# Antibody Fv variants against a DmmA-like domain protein

The target was the dimethylamine monooxygenase subunit DmmA-like C-terminal domain-containing protein from Bacillaceae.

Target sequence: MNNLIVDQASFIDGKRKYLICANHRGRELIQPILEKLLEKNYSFDFVFIGFDSTPEQIQTNIKTWLQNQKMGSYLYIALSKEELKNLRPMIEDVGFFEDEVQYVGYGELNSKVFCCRCHSITEVKNLEFGREIKCQNCHLLLSVSDHYSAHYDAYLGNVAIL

Starting Fv, numbered sequentially along each chain: VH: EVQLVQSGAEVKKPGASVKVSCKASGYNITKLKTHWVRQAPGQGLEWIGGIDVEEDETFYRRKFQGRVTMTADTSTSTVYMELSSLRSEDTAVYYCARLRIFSHALGYWGQGTLVTVSS VL: DVQVTQSPSSLSASVGDRVTITCRSSESPPDPNAIDELSWYLHKPGKAPQLLIYEASLRVAGVPDRFSGSGSGTDFTLTISSLQPEDFATYYCQQYLKNRGTFGQGTKVEIK

Predicted complex (target, then binder):
Amino acid sequence: MNNLIVDQASFIDGKRKYLICANHRGRELIQPILEKLLEKNYSFDFVFIGFDSTPEQIQTNIKTWLQNQKMGSYLYIALSKEELKNLRPMIEDVGFFEDEVQYVGYGELNSKVFCCRCHSITEVKNLEFGREIKCQNCHLLLSVSDHYSAHYDAYLGNVAIL
Amino acid sequence: EVQLVQSGAEVKKPGASVKVSCKASGYNITKLKTHWVRQAPGQGLEWIGGIDVEEDETFYRRKFQGRVTMTADTSTSTVYMELSSLRSEDTAVYYCARLRIFSHALGYWGQGTLVTVSS
Amino acid sequence: DVQVTQSPSSLSASVGDRVTITCRSSESPPDPNAIDELSWYLHKPGKAPQLLIYEASLRVAGVPDRFSGSGSGTDFTLTISSLQPEDFATYYCQQYLKNRGTFGQGTKVEIK
């Protein structure tokens, strides 16, 4: 999940239609894509997420917009990393998988890591899988897998073995 | 790459007119507004107005209303600003500029055209 | 027309100094949730102006993070946290409101 969110968008050519979704801060991240689309005179839709949009409104509006799209559409969505984490399950559910979307994120993503030894939770900002972190409680050095536990709302931390 | 290339310097007498060109490349001039800004010697930047080629609309600062005309030629990707009834106070460097996408900030600028009005 | 007033008109500062420039507009968007279309430009003699900050606080990619913008409504601020030799220039704010792009009168920043 976290490794799918990029800091800079890459232009993907050859799509029938381009879909752009961004909030105020996300627009700076997507500018190179917008300039490329205008340069190539490619068709695109743009949906702006305003400051006063609630998380529920954002979910509903994006879901409805994406459900009405035909095959061959490519989505760039530029929001905070937390917003992208929350929206991804719905975006995949409506049919936009890795080959049809880029998640372009800013800010920090707070993640939880479950310690295999003491079972405590350590909070980590901008977690990258395979990175080593130290358990806050027992100080064991953990290697973080991409295996998420819904029970703990956390990624599994295993003993880092060199 | 977005580029705005302006016509060369001009020397005019009071009462004449000047027409400055701004040739755009790297985008379609019908998709984004073009604005004009000038700077007289020893003075700050002064917004003159702009043109929306797609909507065929112009919008001018009140000070210039009646003396300025902005036009476009989409076949050559060129925007023009014509200023008539020139006075010595109109001596300035004139810039064209394009907006950033989905913003009214002026992100791309021409190199400037010096217009000198002298008797 | 919208009136936009910048302060100070000029200042002298040393490399490393913190510099603050203010911009006050006579009008604001009627909707309090509307985005403030307030931008900041750097202008050096013989060159075209360069956009630094837009929508009050958003830094253009490639602009150093020592430049920051803040404010809302009618009162806005550009801050240079540690002045560098290349920051010697004249700075302008511009408010865009209802198809009118009004510049402040400028602030000349001179290095002592």

All structures and outcomes described here were computed, and none was measured in an experiment.

## 1. H:R100I/L:A61S

In the starting baseline, H:R100 in CDR-H3 formed a salt bridge with E28 and packed against Q31 (H: and L: mark the heavy and light chains; unprefixed residues are the target's). L:A61 in CDR-L2 shared a backbone hydrogen bond with E28.

The mutant gave a large predicted gain and became the baseline. Both links to E28 disappeared, as did a hydrogen bond to it from L:Y54. H:I100 only grazed Q31 and E35, and L:S61 brushed P32. Elsewhere, backbone hydrogen bonds joined H:I101 to E35 and H:E1 to E39, so removing the long arginine may have let the Fv settle differently along the target helix.

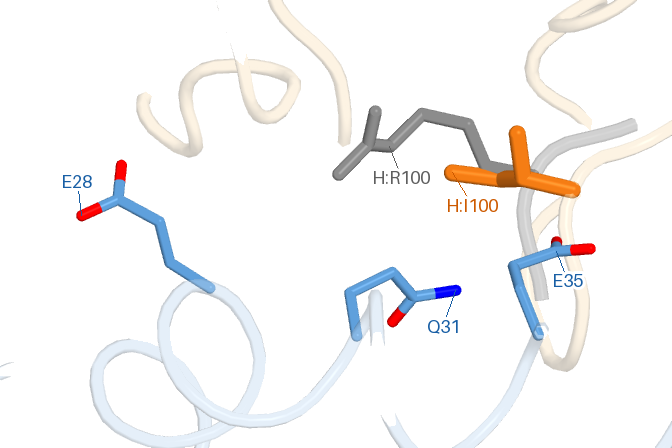
H:R100I near E28, Q31 and E35, with the old side chain gray, the new one orange and target residues blue. In every panel, a dashed line is a polar contact in that particular model; some don't hold up in repeat predictions, and the text doesn't count them.

## 2. L:E55I/L:L58H

In CDR-L2, L:E55 formed a salt bridge with R27 and both packed against and hydrogen-bonded to H24. L:L58 rested on H24 and E28.

This mutant ranked far lower and could not be placed reliably on the target. Isoleucine cannot replace a carboxylate's polar bonds, and histidine is more polar than leucine, so either substitution could have been responsible.

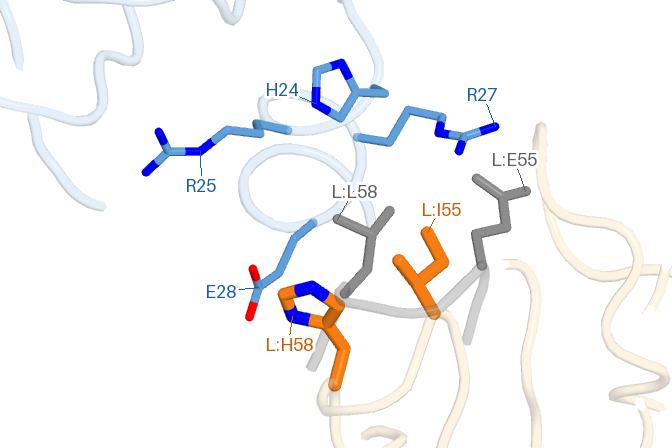
L:E55I and L:L58H beside H24, R25, R27 and E28.

## 3. L:N33Y/L:E55N

L:N33 in CDR-L1 lay against D52, while L:E55 engaged H24 and R27.

The result was a large predicted loss, with no dependable binding geometry. Asparagine is shorter than glutamate and uncharged, so it could not keep the R27 salt bridge, although the bulky tyrosine may also have contributed.

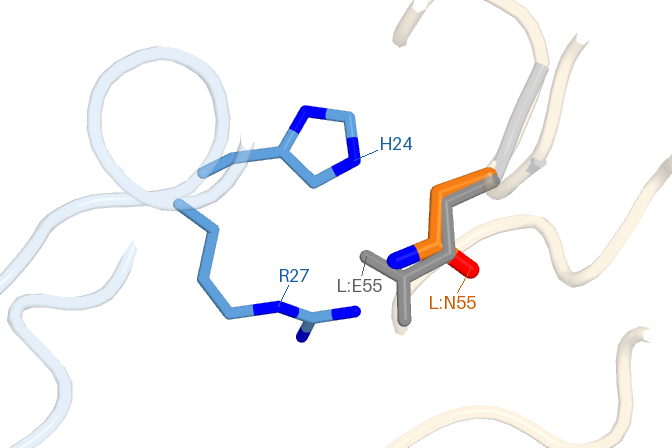
L:E55N overlaid on the baseline pose, with H24 and R27.

## 4. L:I35W/L:L58I

L:I35 in CDR-L1 sat against H24 and F48, and L:L58 against H24 and E28.

The pair came out far behind in the prediction, and its contacts remained uncertain. Tryptophan may have been too large for the space, or isoleucine's branch near the backbone may have disturbed the packing at L:58.

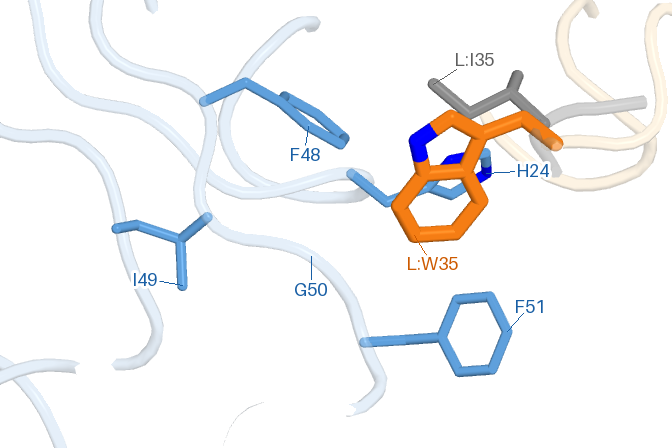
L:I35W among H24, F48 and F51.

## 5. H:I101V/L:L58Y

H:I101 made backbone hydrogen bonds to Q31 and E35 and touched L34. L:L58 contacted H24 and E28.

A large predicted loss followed, and no trustworthy pose emerged. Valine removes just one carbon whereas tyrosine adds an aromatic ring, which made crowding at L:58 a plausible but unproven cause.

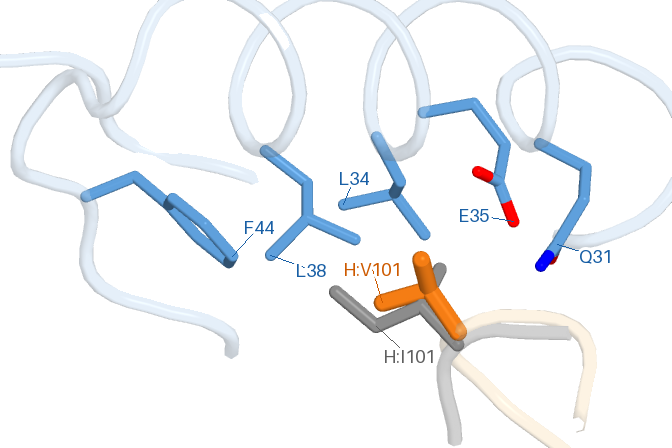
H:I101V overlaid on the baseline pose, with Q31, L34, E35, L38 and F44.

## 6. H:R98S/L:L58I

H:R98 in CDR-H3 formed a salt bridge with E35, and L:L58 leaned on H24 and E28.

The mutant ranked far below the baseline, without a well-defined placement. Serine lacks the reach and charge to pair with E35. However, L:L58I was also present in mutant 4, so the loss could not be assigned to H:R98S alone.

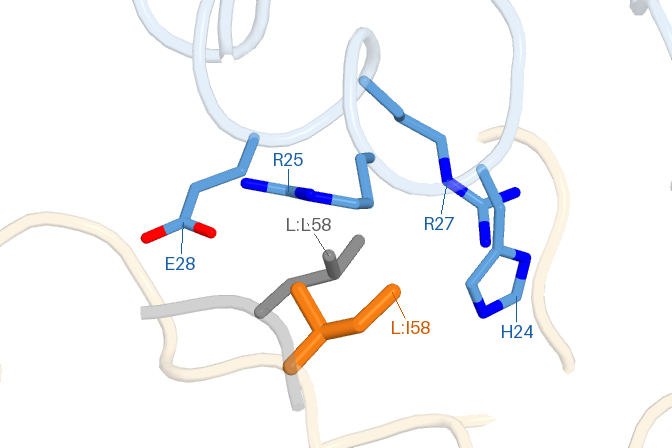
L:L58I next to H24, R25, R27 and E28.

## 7. H:I100R/L:L58F

H:I100, returned here to arginine, had only grazed Q31 and E35. L:L58 packed against H24 and E28.

The prediction put this mutant far behind. H:R100 recovered its E28 salt bridge and Q31 packing, while L:F58 retained only H24. H:I101 lost its backbone hydrogen bonds to Q31 and E35, and H:E1 its bond to E39. This partly reversed mutant 1, suggesting that backbone bonding along the helix mattered more than the E28 charge pair.

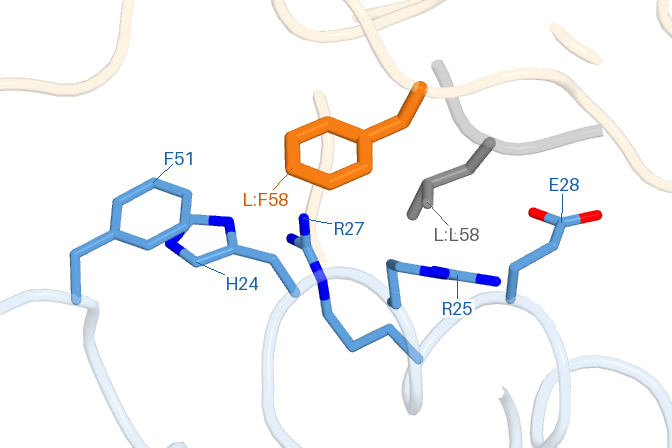
L:L58F with H24, R25, R27, E28 and F51.

## 8. H:F102Y/L:Y54E

H:F102 in CDR-H3 occupied a hydrophobic patch formed by L34, F44 and F46. The framework residue L:Y54 lay against Q31.

The outcome was a large predicted loss. H:Y102 still met the patch and L:E54 gained a salt bridge with R27, but H:I101 lost its backbone bond to E35 and L:N33 its packing with D52. Placing a hydroxyl among nonpolar residues, or removing the ring beside Q31, may have outweighed the new charge pair.

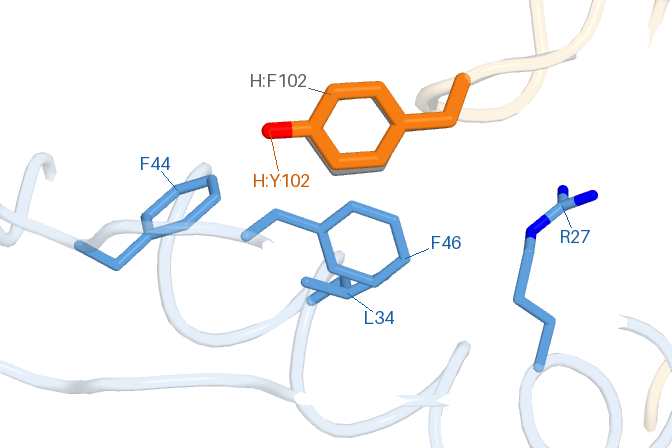
H:F102Y with R27, L34, F44 and F46.

## 9. H:F102T/L:S57V

H:F102 contacted L34, F44 and F46, whereas L:S57 in CDR-L2 only skimmed H24 and E28.

This combination ranked far lower, and its position on the target was unresolved. The small, polar threonine probably could not cover the hydrophobic patch, though its effect was not separated from that of L:S57V.

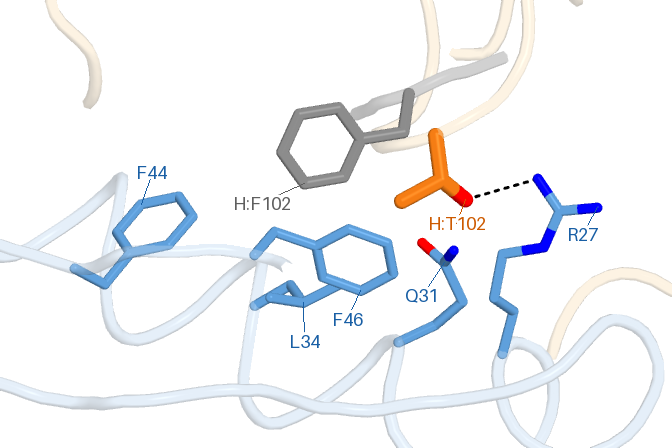
H:F102T with R27, Q31, L34, F44 and F46.

## 10. H:K33P/L:S61A

H:K33 in CDR-H1 had no consistent target contact. L:S61, returned here to alanine, lightly touched P32.

The mutant came out ahead in the prediction and replaced mutant 1 as the baseline. Neither position changed its contacts, but H:Y27 now packed against L38. Proline restricts the backbone and may have shaped CDR-H1 to favor that contact.

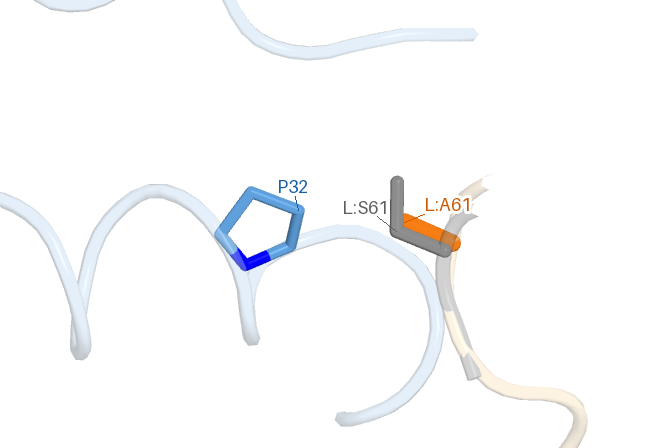
L:S61A beside P32.

## 11. H:I100S/L:N33V

Both residues made only marginal contacts, H:I100 with Q31 and E35, and L:N33 with F51 and D52.

Replacing them produced a large predicted loss and no reliable pose. Such light contacts did not explain the size of the change, which may have arisen through loop shape.

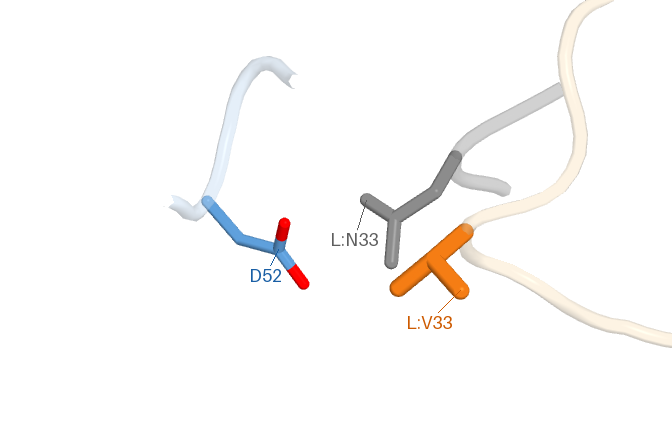
L:N33V beside D52.

## 12. H:I101V/H:Y108I

H:I101 made backbone hydrogen bonds to Q31 and E35 and packed against L34 and F44. H:Y108, also in CDR-H3, rested on E35.

This mutant ranked higher, and both substitutions entered the baseline. H:V101 kept the backbone bonds and now packed against L34, E35 and L38. H:I108 had no persistent target contact, while H:V2 met E39. The shorter valine may have fitted the helix more closely. Its presence here also pointed to L:L58Y as the likelier problem in mutant 5.

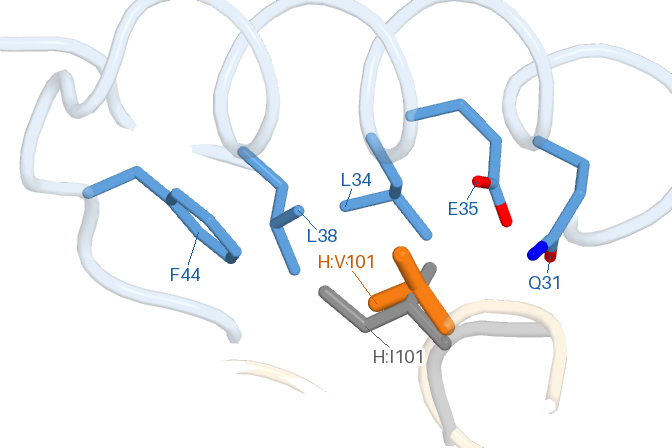
H:I101V among Q31, L34, E35, L38 and F44.

## 13. H:I100R/L:L58F

The substitutions of mutant 7 were applied to the new baseline, in which H:I100 still brushed Q31 and E35 and L:L58 still lay against H24 and E28.

They again came out far behind in the prediction, this time without a credible pose. The intervening changes apparently made the pair no easier to accommodate, and the two effects remained inseparable.

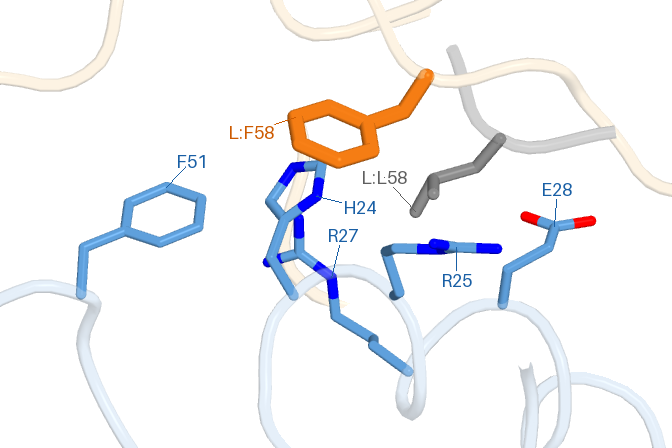
L:L58F near H24, R25, R27, E28 and F51.

## 14. H:E57K/H:V101I

H:E57 in CDR-H2 made no stable contact with the target. H:V101 packed against L34, E35 and L38, with backbone bonds to Q31 and E35.

The mutant ranked lower. H:I101 preserved the bonds and the L34 contact but exchanged packing against E35 and L38 for F44. This was consistent with valine suiting the helix better, although the charge reversal could have acted at a distance.

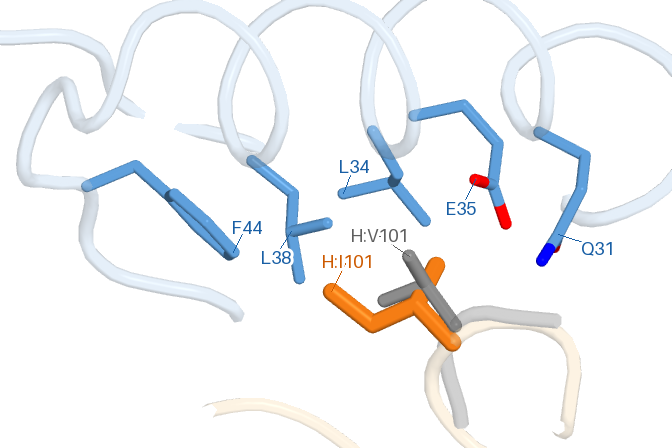
H:V101I with Q31, L34, E35, L38 and F44.

## 15. H:L32T/L:Y54W

H:L32 in CDR-H1 packed against L38, and L:Y54 against Q31.

The substitutions led to a predicted loss. H:T32 scarcely reached L38, while L:W54 covered both R27 and Q31. H:F102 gained a backbone bond to R27, but L:I35 lost F51, and L:E55 traded its packing and side-chain hydrogen bond with H24 for a backbone bond. Poorer coverage of L38, or displacement of neighbors by the larger ring, could account for the result.

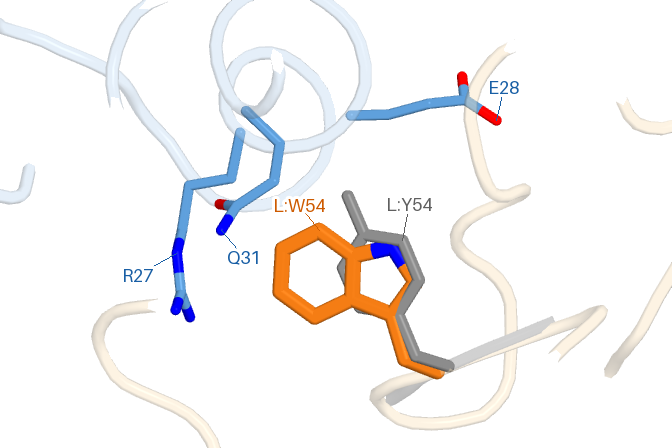
L:Y54W beside R27, E28 and Q31.

## 16. H:V101I/L:I35L

H:V101 lay against L34, E35 and L38, with backbone bonds to Q31 and E35. L:I35 contacted H24, F48 and F51.

This mutant ranked far lower. H:I101 kept only the L34 packing, L:L35 lost F48, and L:E55 lost its packing and hydrogen bond with H24. Backbone bonds from H:E1 to E39 and H:F102 to R27 appeared but did not compensate. Modest changes in aliphatic shape seemed to disturb contacts on both chains.

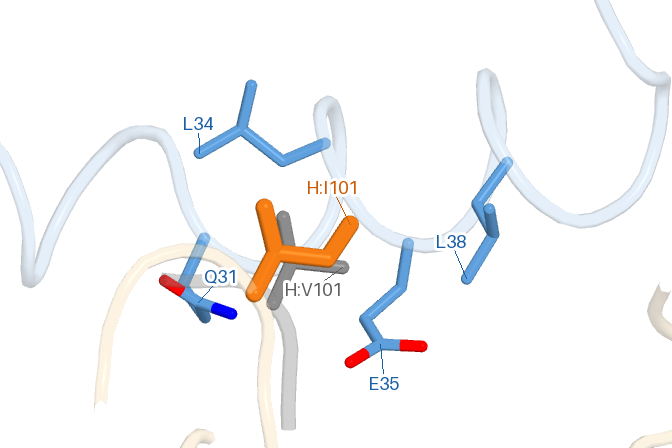
H:V101I next to Q31, L34, E35 and L38.

## The top-ranked design and what the predictions favored

Mutant 12 was the best overall and ranked far above the start. It carried H:K33P/H:R100I/H:I101V/H:Y108I, with the light chain back at its starting sequence.

Final Fv: VH: EVQLVQSGAEVKKPGASVKVSCKASGYNITKLPTHWVRQAPGQGLEWIGGIDVEEDETFYRRKFQGRVTMTADTSTSTVYMELSSLRSEDTAVYYCARLIVFSHALGIWGQGTLVTVSS VL: DVQVTQSPSSLSASVGDRVTITCRSSESPPDPNAIDELSWYLHKPGKAPQLLIYEASLRVAGVPDRFSGSGSGTDFTLTISSLQPEDFATYYCQQYLKNRGTFGQGTKVEIK

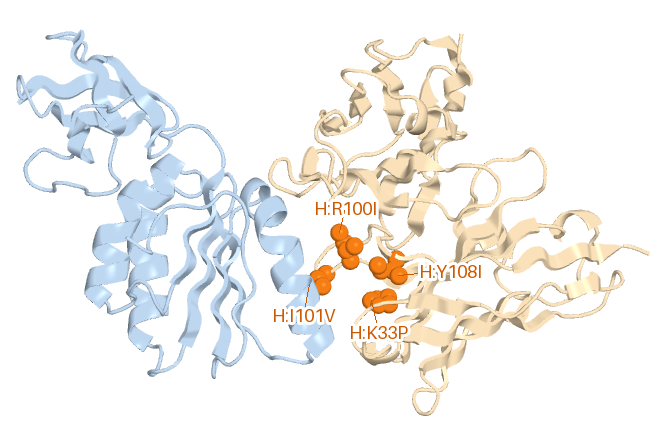
The final complex, with the target pale blue, the binder pale orange and side chains that differ from the start as orange spheres.

On the heavy chain, the predictions favored nonpolar packing along the target helix. This meant valine at H:101, with backbone bonds to Q31 and E35, phenylalanine at H:102 against L34, F44 and F46, and H:Y27, H:K31 and H:L32 around L38. H:R98 supplied a positive charge for E35. Isoleucine at H:100 and H:108 and proline at H:33 accompanied gains despite little or no direct contact.

On the light chain, they favored glutamate at L:55 for R27 and H24, isoleucine at L:35 against H24, F48 and F51, tyrosine at L:54 beside Q31, and leucine at L:58 against H24 and E28.

Because substitutions always came in pairs, these individual preferences remained inferences. The predictions argued against replacing L:L58, neutralizing L:E55 or H:R98, reshaping L:I35, or making H:F102 more polar. They also cautioned against adding salt bridges at H:100 or L:54 at the expense of backbone hydrogen bonds to the helix.